A binder at this site must cover exposed hydrocarbon on helices while also accommodating the polar backbone of adjoining loops and a scattering of charged side chains. The target is a PIN domain-containing protein from Sphingomonadaceae, and the sequence shown may be just one domain of it.

Target: MFVLDASVLLALLLGEAGTRQVAAAVRGAEMSIVNLCEVITKLAEGGADPDAVYGIAISYGVRVQAFREAHAIEVARLRPLTKHLGLSLGDRTCLAQGRFSALPILTADARMASADIGLDIRMIR

Starting minibinder, 63 residues: MSPEMKKLIRLFKKGMTGVFNIQARKGNLEGMKDFVAAHADLLKPSAPDLLEELKAKVKEAEQ

This is the structural model for those sequences.
């Protein structure tokens, strides 16, 4: 079971190359509401209805996780450890969720996979 | 089928069409084909009519 960042769900929903085998990994995977917000926002900029995008994510079996005080603190702690990689608030939220859930993280972003912070971070290729 | 389930299926179909259209508006034939392939397993049991519609749109774009 995995934690997803925004890049993985975006790649799957847009049908980008190499994502067919990812659909099975997405079912039952955790995703922070912050990262889901990023996906909804990006696809809405492309013309998709935001409520409908949320519905697709749920249909794939994504388990949306609340953003809590502990996440906010950990996101702040991660900033100095990841600043050299240029990771956003959303990226650091995904890292925090992976740490708290003790689950591997899936990403399509090499910068995320480069984070040397003791987490299991895997590229979907 | 319950009214709640009909509403969920309608929203799901709207979303899938909307995201497909992102690729279609770009004229990205490869992306349209990949979209159908990536989502076929999810669409087949829940919205098989939409799956066939999207396949037809890909075929039209190939011409």
């Amino acid at each position: 079971m995995f934690v997803l960042d925004a890049s993985v769900l975006l790649a799957l929903l847009l049908g980008e190359a190499g994502t067919r085998q990812v659909a099975a990994a997405v079912r039952g995977a955790e995703m922070s509401i912050v990262n889901l917000c990023e996906v909804i926002t990006k696809l809405a900029e492309g013309g998709a209805d935001p409520d409908a995008v949320y519905g697709i994510a749920i249909s794939y079996g994504v388990r949306v996780q609340a953003f809590r005080e502990a996440h906010a603190i950990e996101v702040a702690r991660l900033r100095p450890l990841t600043k050299h990689l240029g990771l956003s608030l959303g990226d650091r939220t995904c890292l925090a969720q992976g740490r708290f859930s003790a689950l591997p993280i899936l990403t399509a972003d090499a910068r995320m996979a480069s984070a040397d912070i003791g987490l299991d971070i895997r590229m979907i290729r | 089928m319950s009214p709640e389930m009909k509403k969920l299926i309608r929203l799901f179909k709207k979303g899938m069409t909307g995201v497909f259209n992102i690729q279609a508006r770009k004229g990205n034939l490869e992306g349209m084909k990949d979209f159908v392939a990536a989502h076929a397993d999810l669409l087949k049991p829940s919205a098989p009519d939409l799956l066939e519609e999207l396949k037809a749109k890909v075929k039209e774009a190939e011409q």

All structures and binding changes here come from a computational model that judges predicted interfaces, and none is measured.

The first step, Q23R in binder helix 1, underperforms the starting design in silico. Q23 hydrogen-bonds to the backbone of target L14, whereas the arginine variant cannot be placed reliably. A neutral amide probably fits this backbone site better than a longer, charged group.

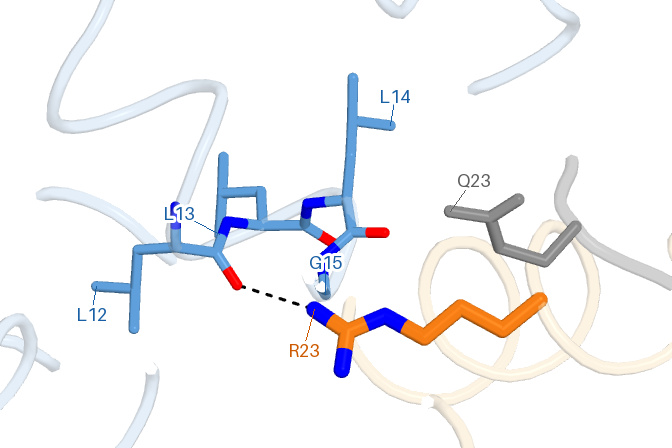
Q23R beside target L13, L14 and G15, with the old side chain gray, the new one orange and target residues blue. The close-ups each come from a single predicted structure, whose polar contacts are dashed; the description keeps to bonds found in a majority of the models.

Pairing F12H in helix 1 with H39V in helix 2 also underperforms. Binder F12 rests on target S59, while H39 packs against target L12, L13 and Y60, hydrogen-bonding to Y60 and both leucine backbones. The variant's contacts are uncertain. Valine cannot make those side-chain bonds, though the more polar ring at position 12 may share the blame.

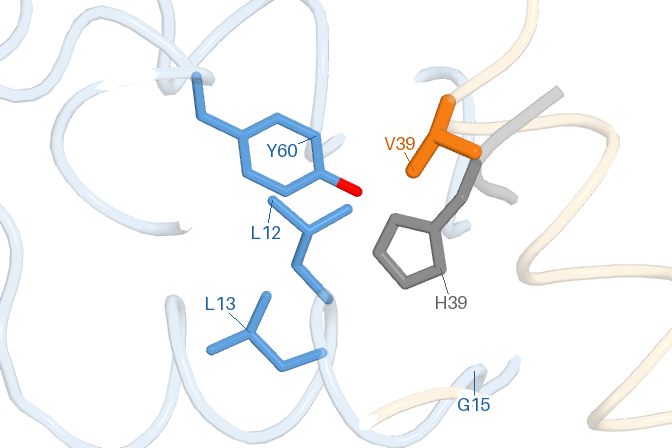
H39V near target L12, L13 and Y60.

With I22F and A38F together, the design underperforms. Binder I22 lies against target L43 and G46, and the backbone of binder A38 hydrogen-bonds to target Y60. Neither new ring has a dependable position, and either could crowd a close approach.

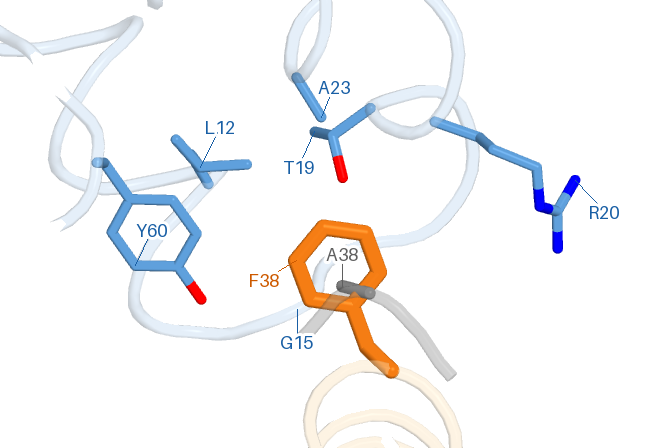
A38F near target T19, R20, A23 and Y60.

M16L underperforms in silico. Binder M16 reaches from helix 1 to target I56, but where leucine would sit is unclear. Both are hydrophobic, which suggests that methionine's flexible, unbranched shape matters.

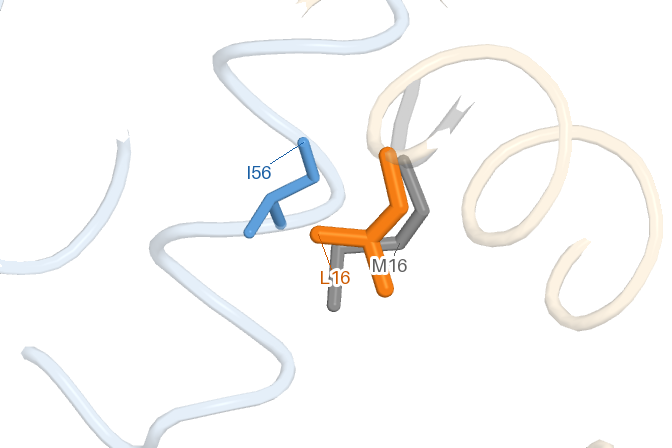
M16L beside target I56.

Next comes H39Q, which underperforms as well. The histidine's packing and hydrogen bonds around target L12, L13 and Y60 give way to a poorly defined arrangement. Glutamine can also donate and accept hydrogen bonds, so the ring's shape seems important.

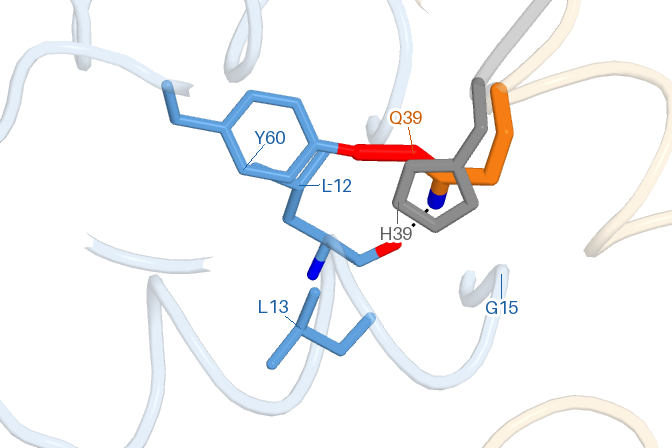
H39Q with target L12, L13 and Y60.

A37Q performs about the same as the starting design, which remains the current lead. Neither residue at this helix 2 position keeps a steady hold on the target, so the added amide presumably has little to do.

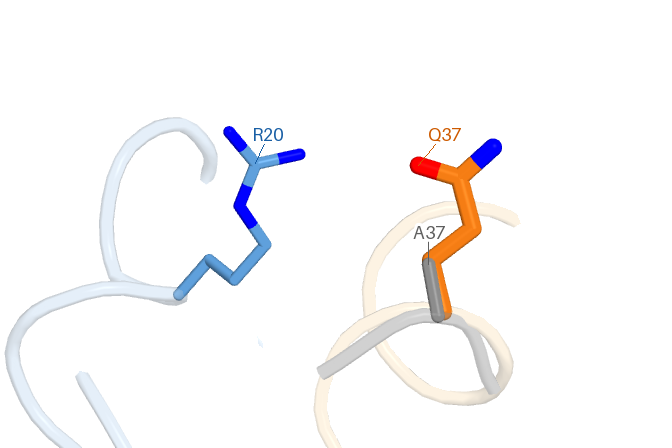
A37Q near target R20.

The combination of G18R and H39K underperforms by a wide margin. Binder G18 only grazes target A48, H39 is seated against target Y60, and the variant has no trustworthy placement. Arginine may need room that glycine does not, while lysine replaces a bonding ring with a flexible charge.

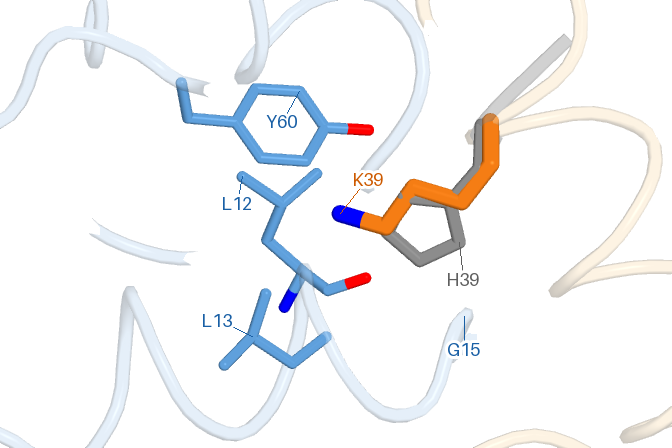
H39K laid onto the earlier design's pose, near target L12, L13 and Y60.

F35Y outperforms in silico and becomes the current lead. This helix 2 side chain shifts from target L13 to L14, while binder D34 gains contact with target A17 and binder A38 with target G15. No hydrogen bond appears for the hydroxyl, so the benefit may come from helix 2 settling against the target loop.

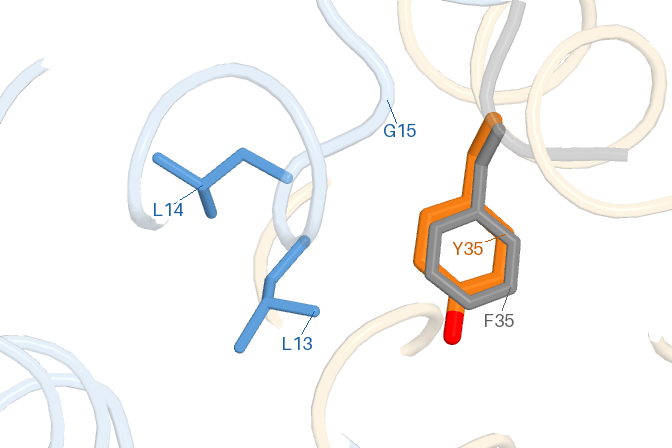
F35Y beside target L13, L14 and G15.

On that background, L11Y underperforms. Binder L11 packs against target D51 and A52, but tyrosine merely brushes A52. The larger, flatter side chain apparently fits this part of the target helix less well.

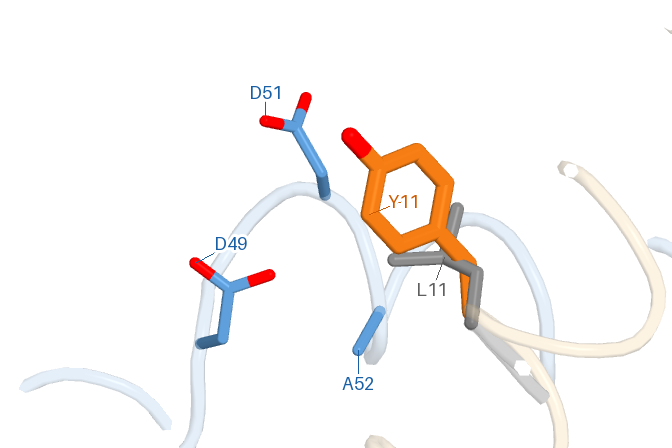
L11Y near target D49, D51 and A52.

I22A with A37L underperforms heavily. In the current lead, I22 covers target L43 and G46, and the A37 backbone hydrogen-bonds to target R20. The new contacts are unresolved. Losing isoleucine's hydrophobic bulk is a plausible cause, although an effect of the leucine cannot be excluded.

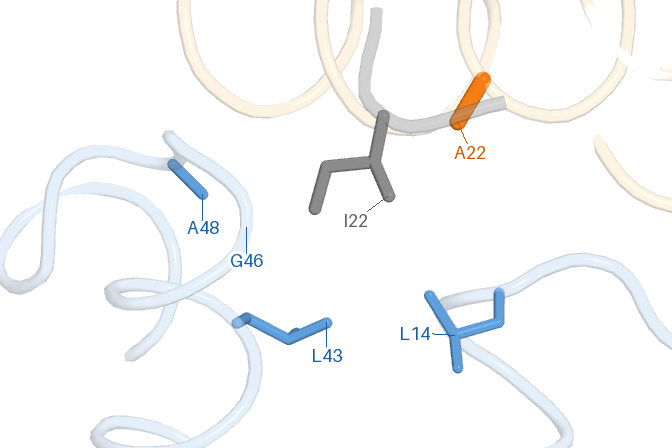
I22A near target L14, L43 and G46.

D34N comes out about level and is not carried forward. Asparagine keeps the aspartate's contact with target A17, though binder A38 loses touch with target G15. The negative charge seems dispensable here.

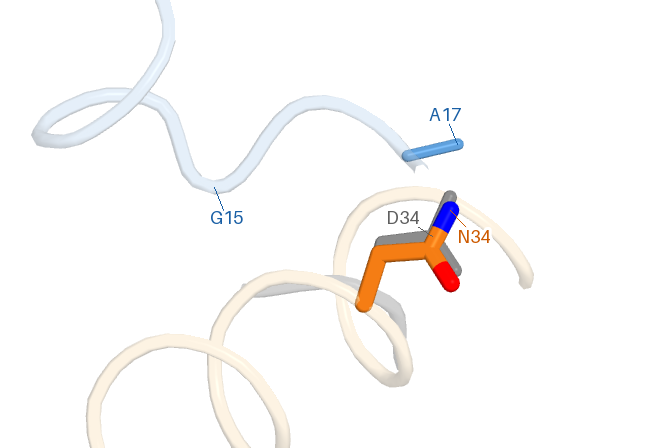
D34N beside target G15 and A17.

The mutation L11E sharply underperforms in silico. Leucine's packing on target D51 and A52 has no clear counterpart in the variant. Glutamate would bring negative charge near target D49 and D51, and that repulsion could explain why it fares worse than tyrosine.

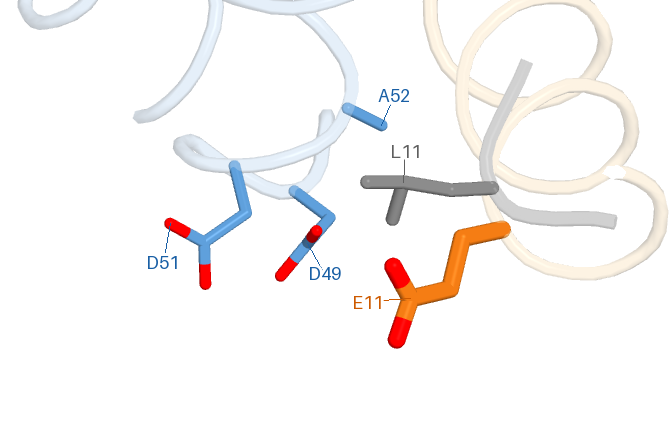
L11E with target D49, D51 and A52.

Together, G15F and A38Y underperform by a large margin. Binder G15 lightly touches target A52 and I56, while binder A38 meets the target's own G15. The variant's geometry is uncertain, but both mutations put large rings where there may be little space.

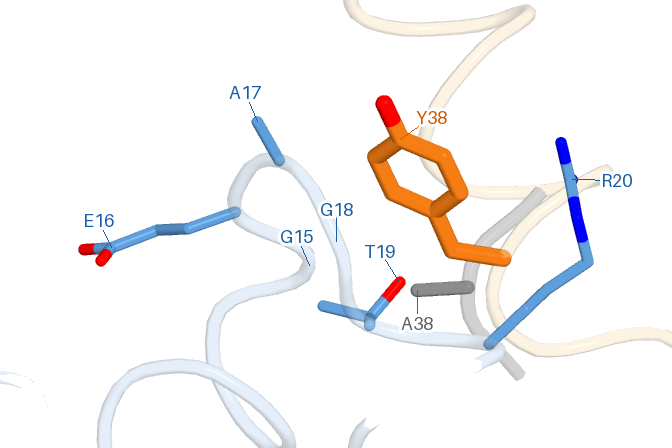
A38Y alongside target residues G15 through R20.

Y35I outperforms the current lead and takes its place. Isoleucine retains the contact with target L14. Binder L8, F12 and D34 gain contacts with target I58, I56 and G15, respectively, while binder V19, D34 and A38 lose theirs with target L14, A17 and G15. A compact aliphatic group may let both helices reseat, and an aromatic ring is evidently unnecessary here.

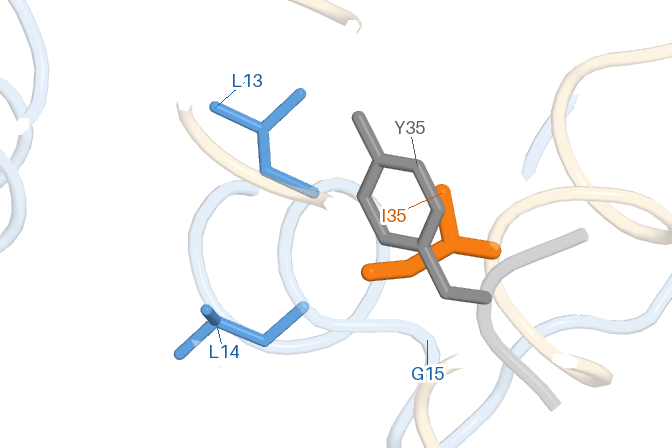
Y35I beside target L13, L14 and G15.

Adding G31A and P45E gives a design that greatly outperforms in silico, and both are kept. In helix 2, G31 skims target L14, and alanine extends that light touch to target G15. Binder P45 has no consistent partner, whereas E45 forms a salt bridge with target R27. The charge pair is an appealing explanation, but replacing glycine and proline could also steady the helix, and this step does not separate the mutations.

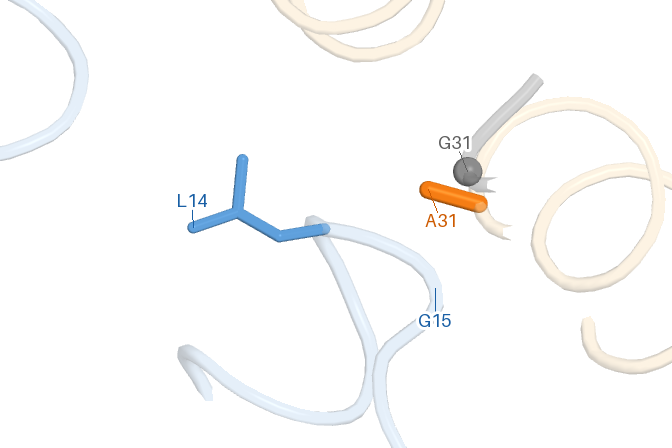
G31A near target L14 and G15.

H39M combined with L42Y underperforms badly. In the current lead, H39 still packs among target L12, L13 and Y60, bonding to Y60 and the L12 backbone, while binder L42 lies on target S59 and Y60. Neither replacement can be located with confidence. Lost hydrogen bonds, crowding around Y60, or both may be responsible.

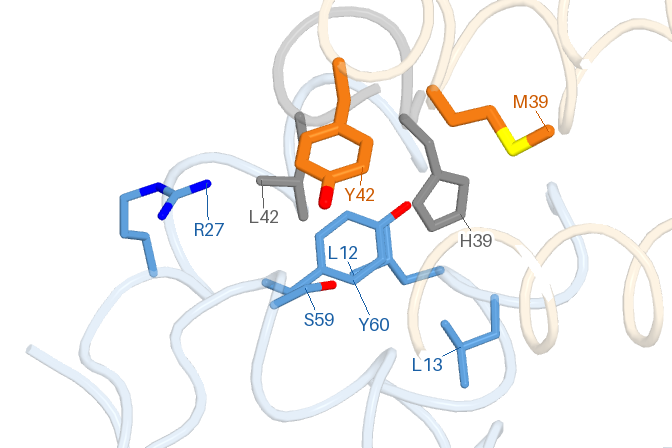
H39M and L42Y near target L12, L13, S59 and Y60.

F12W falls far behind, strongly underperforming the current lead. Binder F12 sits against target I56 and S59, and no reliable arrangement emerges for tryptophan. Its fused rings are probably too large for the space.

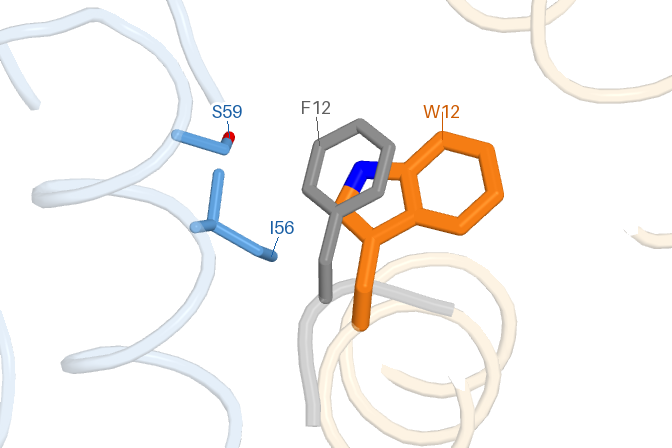
F12W beside target I56 and S59.

The pair G15W and E45W underperforms severely in silico. Binder G15 lies just within reach of target A52 and I56, and E45 pairs with target R27. Where the tryptophans would settle is unclear, but one cannot form the salt bridge and the other may wedge the helices of binder and target apart.

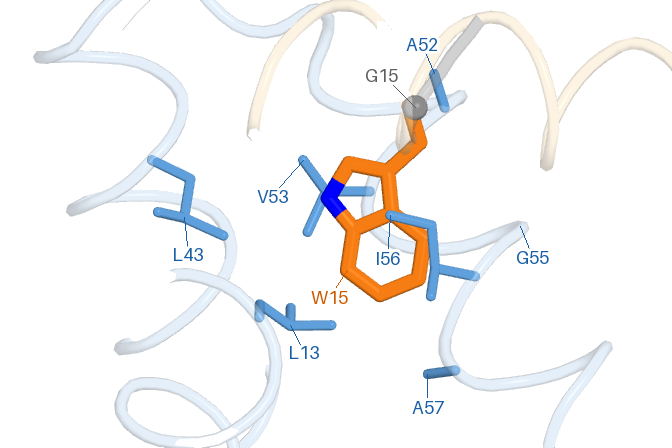
G15W laid onto the earlier design's pose, near target A52, G55 and I56.

The best design overall carries G31A, F35I and P45E relative to the start. It far outperforms that design in silico, and its interface is predicted with confidence.

Final sequence: MSPEMKKLIRLFKKGMTGVFNIQARKGNLEAMKDIVAAHADLLKESAPDLLEELKAKVKEAEQ

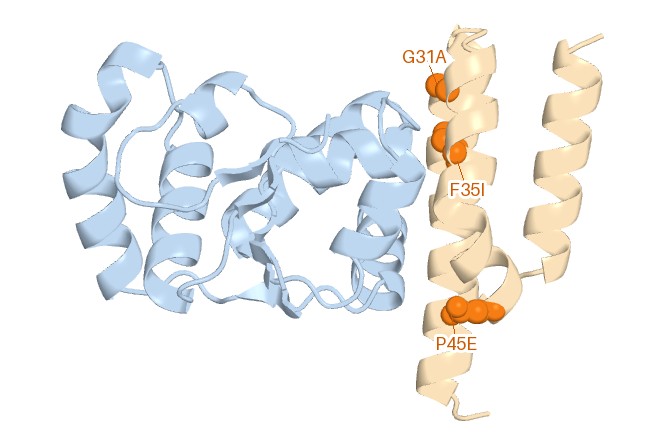
The final complex, with the target pale blue, the binder pale orange and side chains that differ from the start as orange spheres.

In binder helix 1, the predictions favor a closely fitted hydrophobic face. L8, L11, F12 and M16 follow the target helix from D51 to S59, while V19 meets target L13 and I22 meets target L14, L43 and G46. Binder K14 lies against target D49 and A52, and binder Q23 and R25 hydrogen-bond to the backbones of target L14 and G46. The roles of L8, K14, V19 and R25 rest on modelled contacts alone.

In helix 2, the predictions favor isoleucine at 35 against target L14, histidine at 39 for packing and hydrogen bonding around target L12 and Y60, and leucine at 42 beside it. Alanine at 31 and a glutamate at 45 facing target R27 are favored as a pair. Across the binder, the predictions argue against an acid or tyrosine at 11, tryptophan at 12, leucine at 16, arginine at 23 and the loss of H39. Bulky replacements for binder G15, G18 and A38 also look best avoided, although that evidence comes only from paired mutations.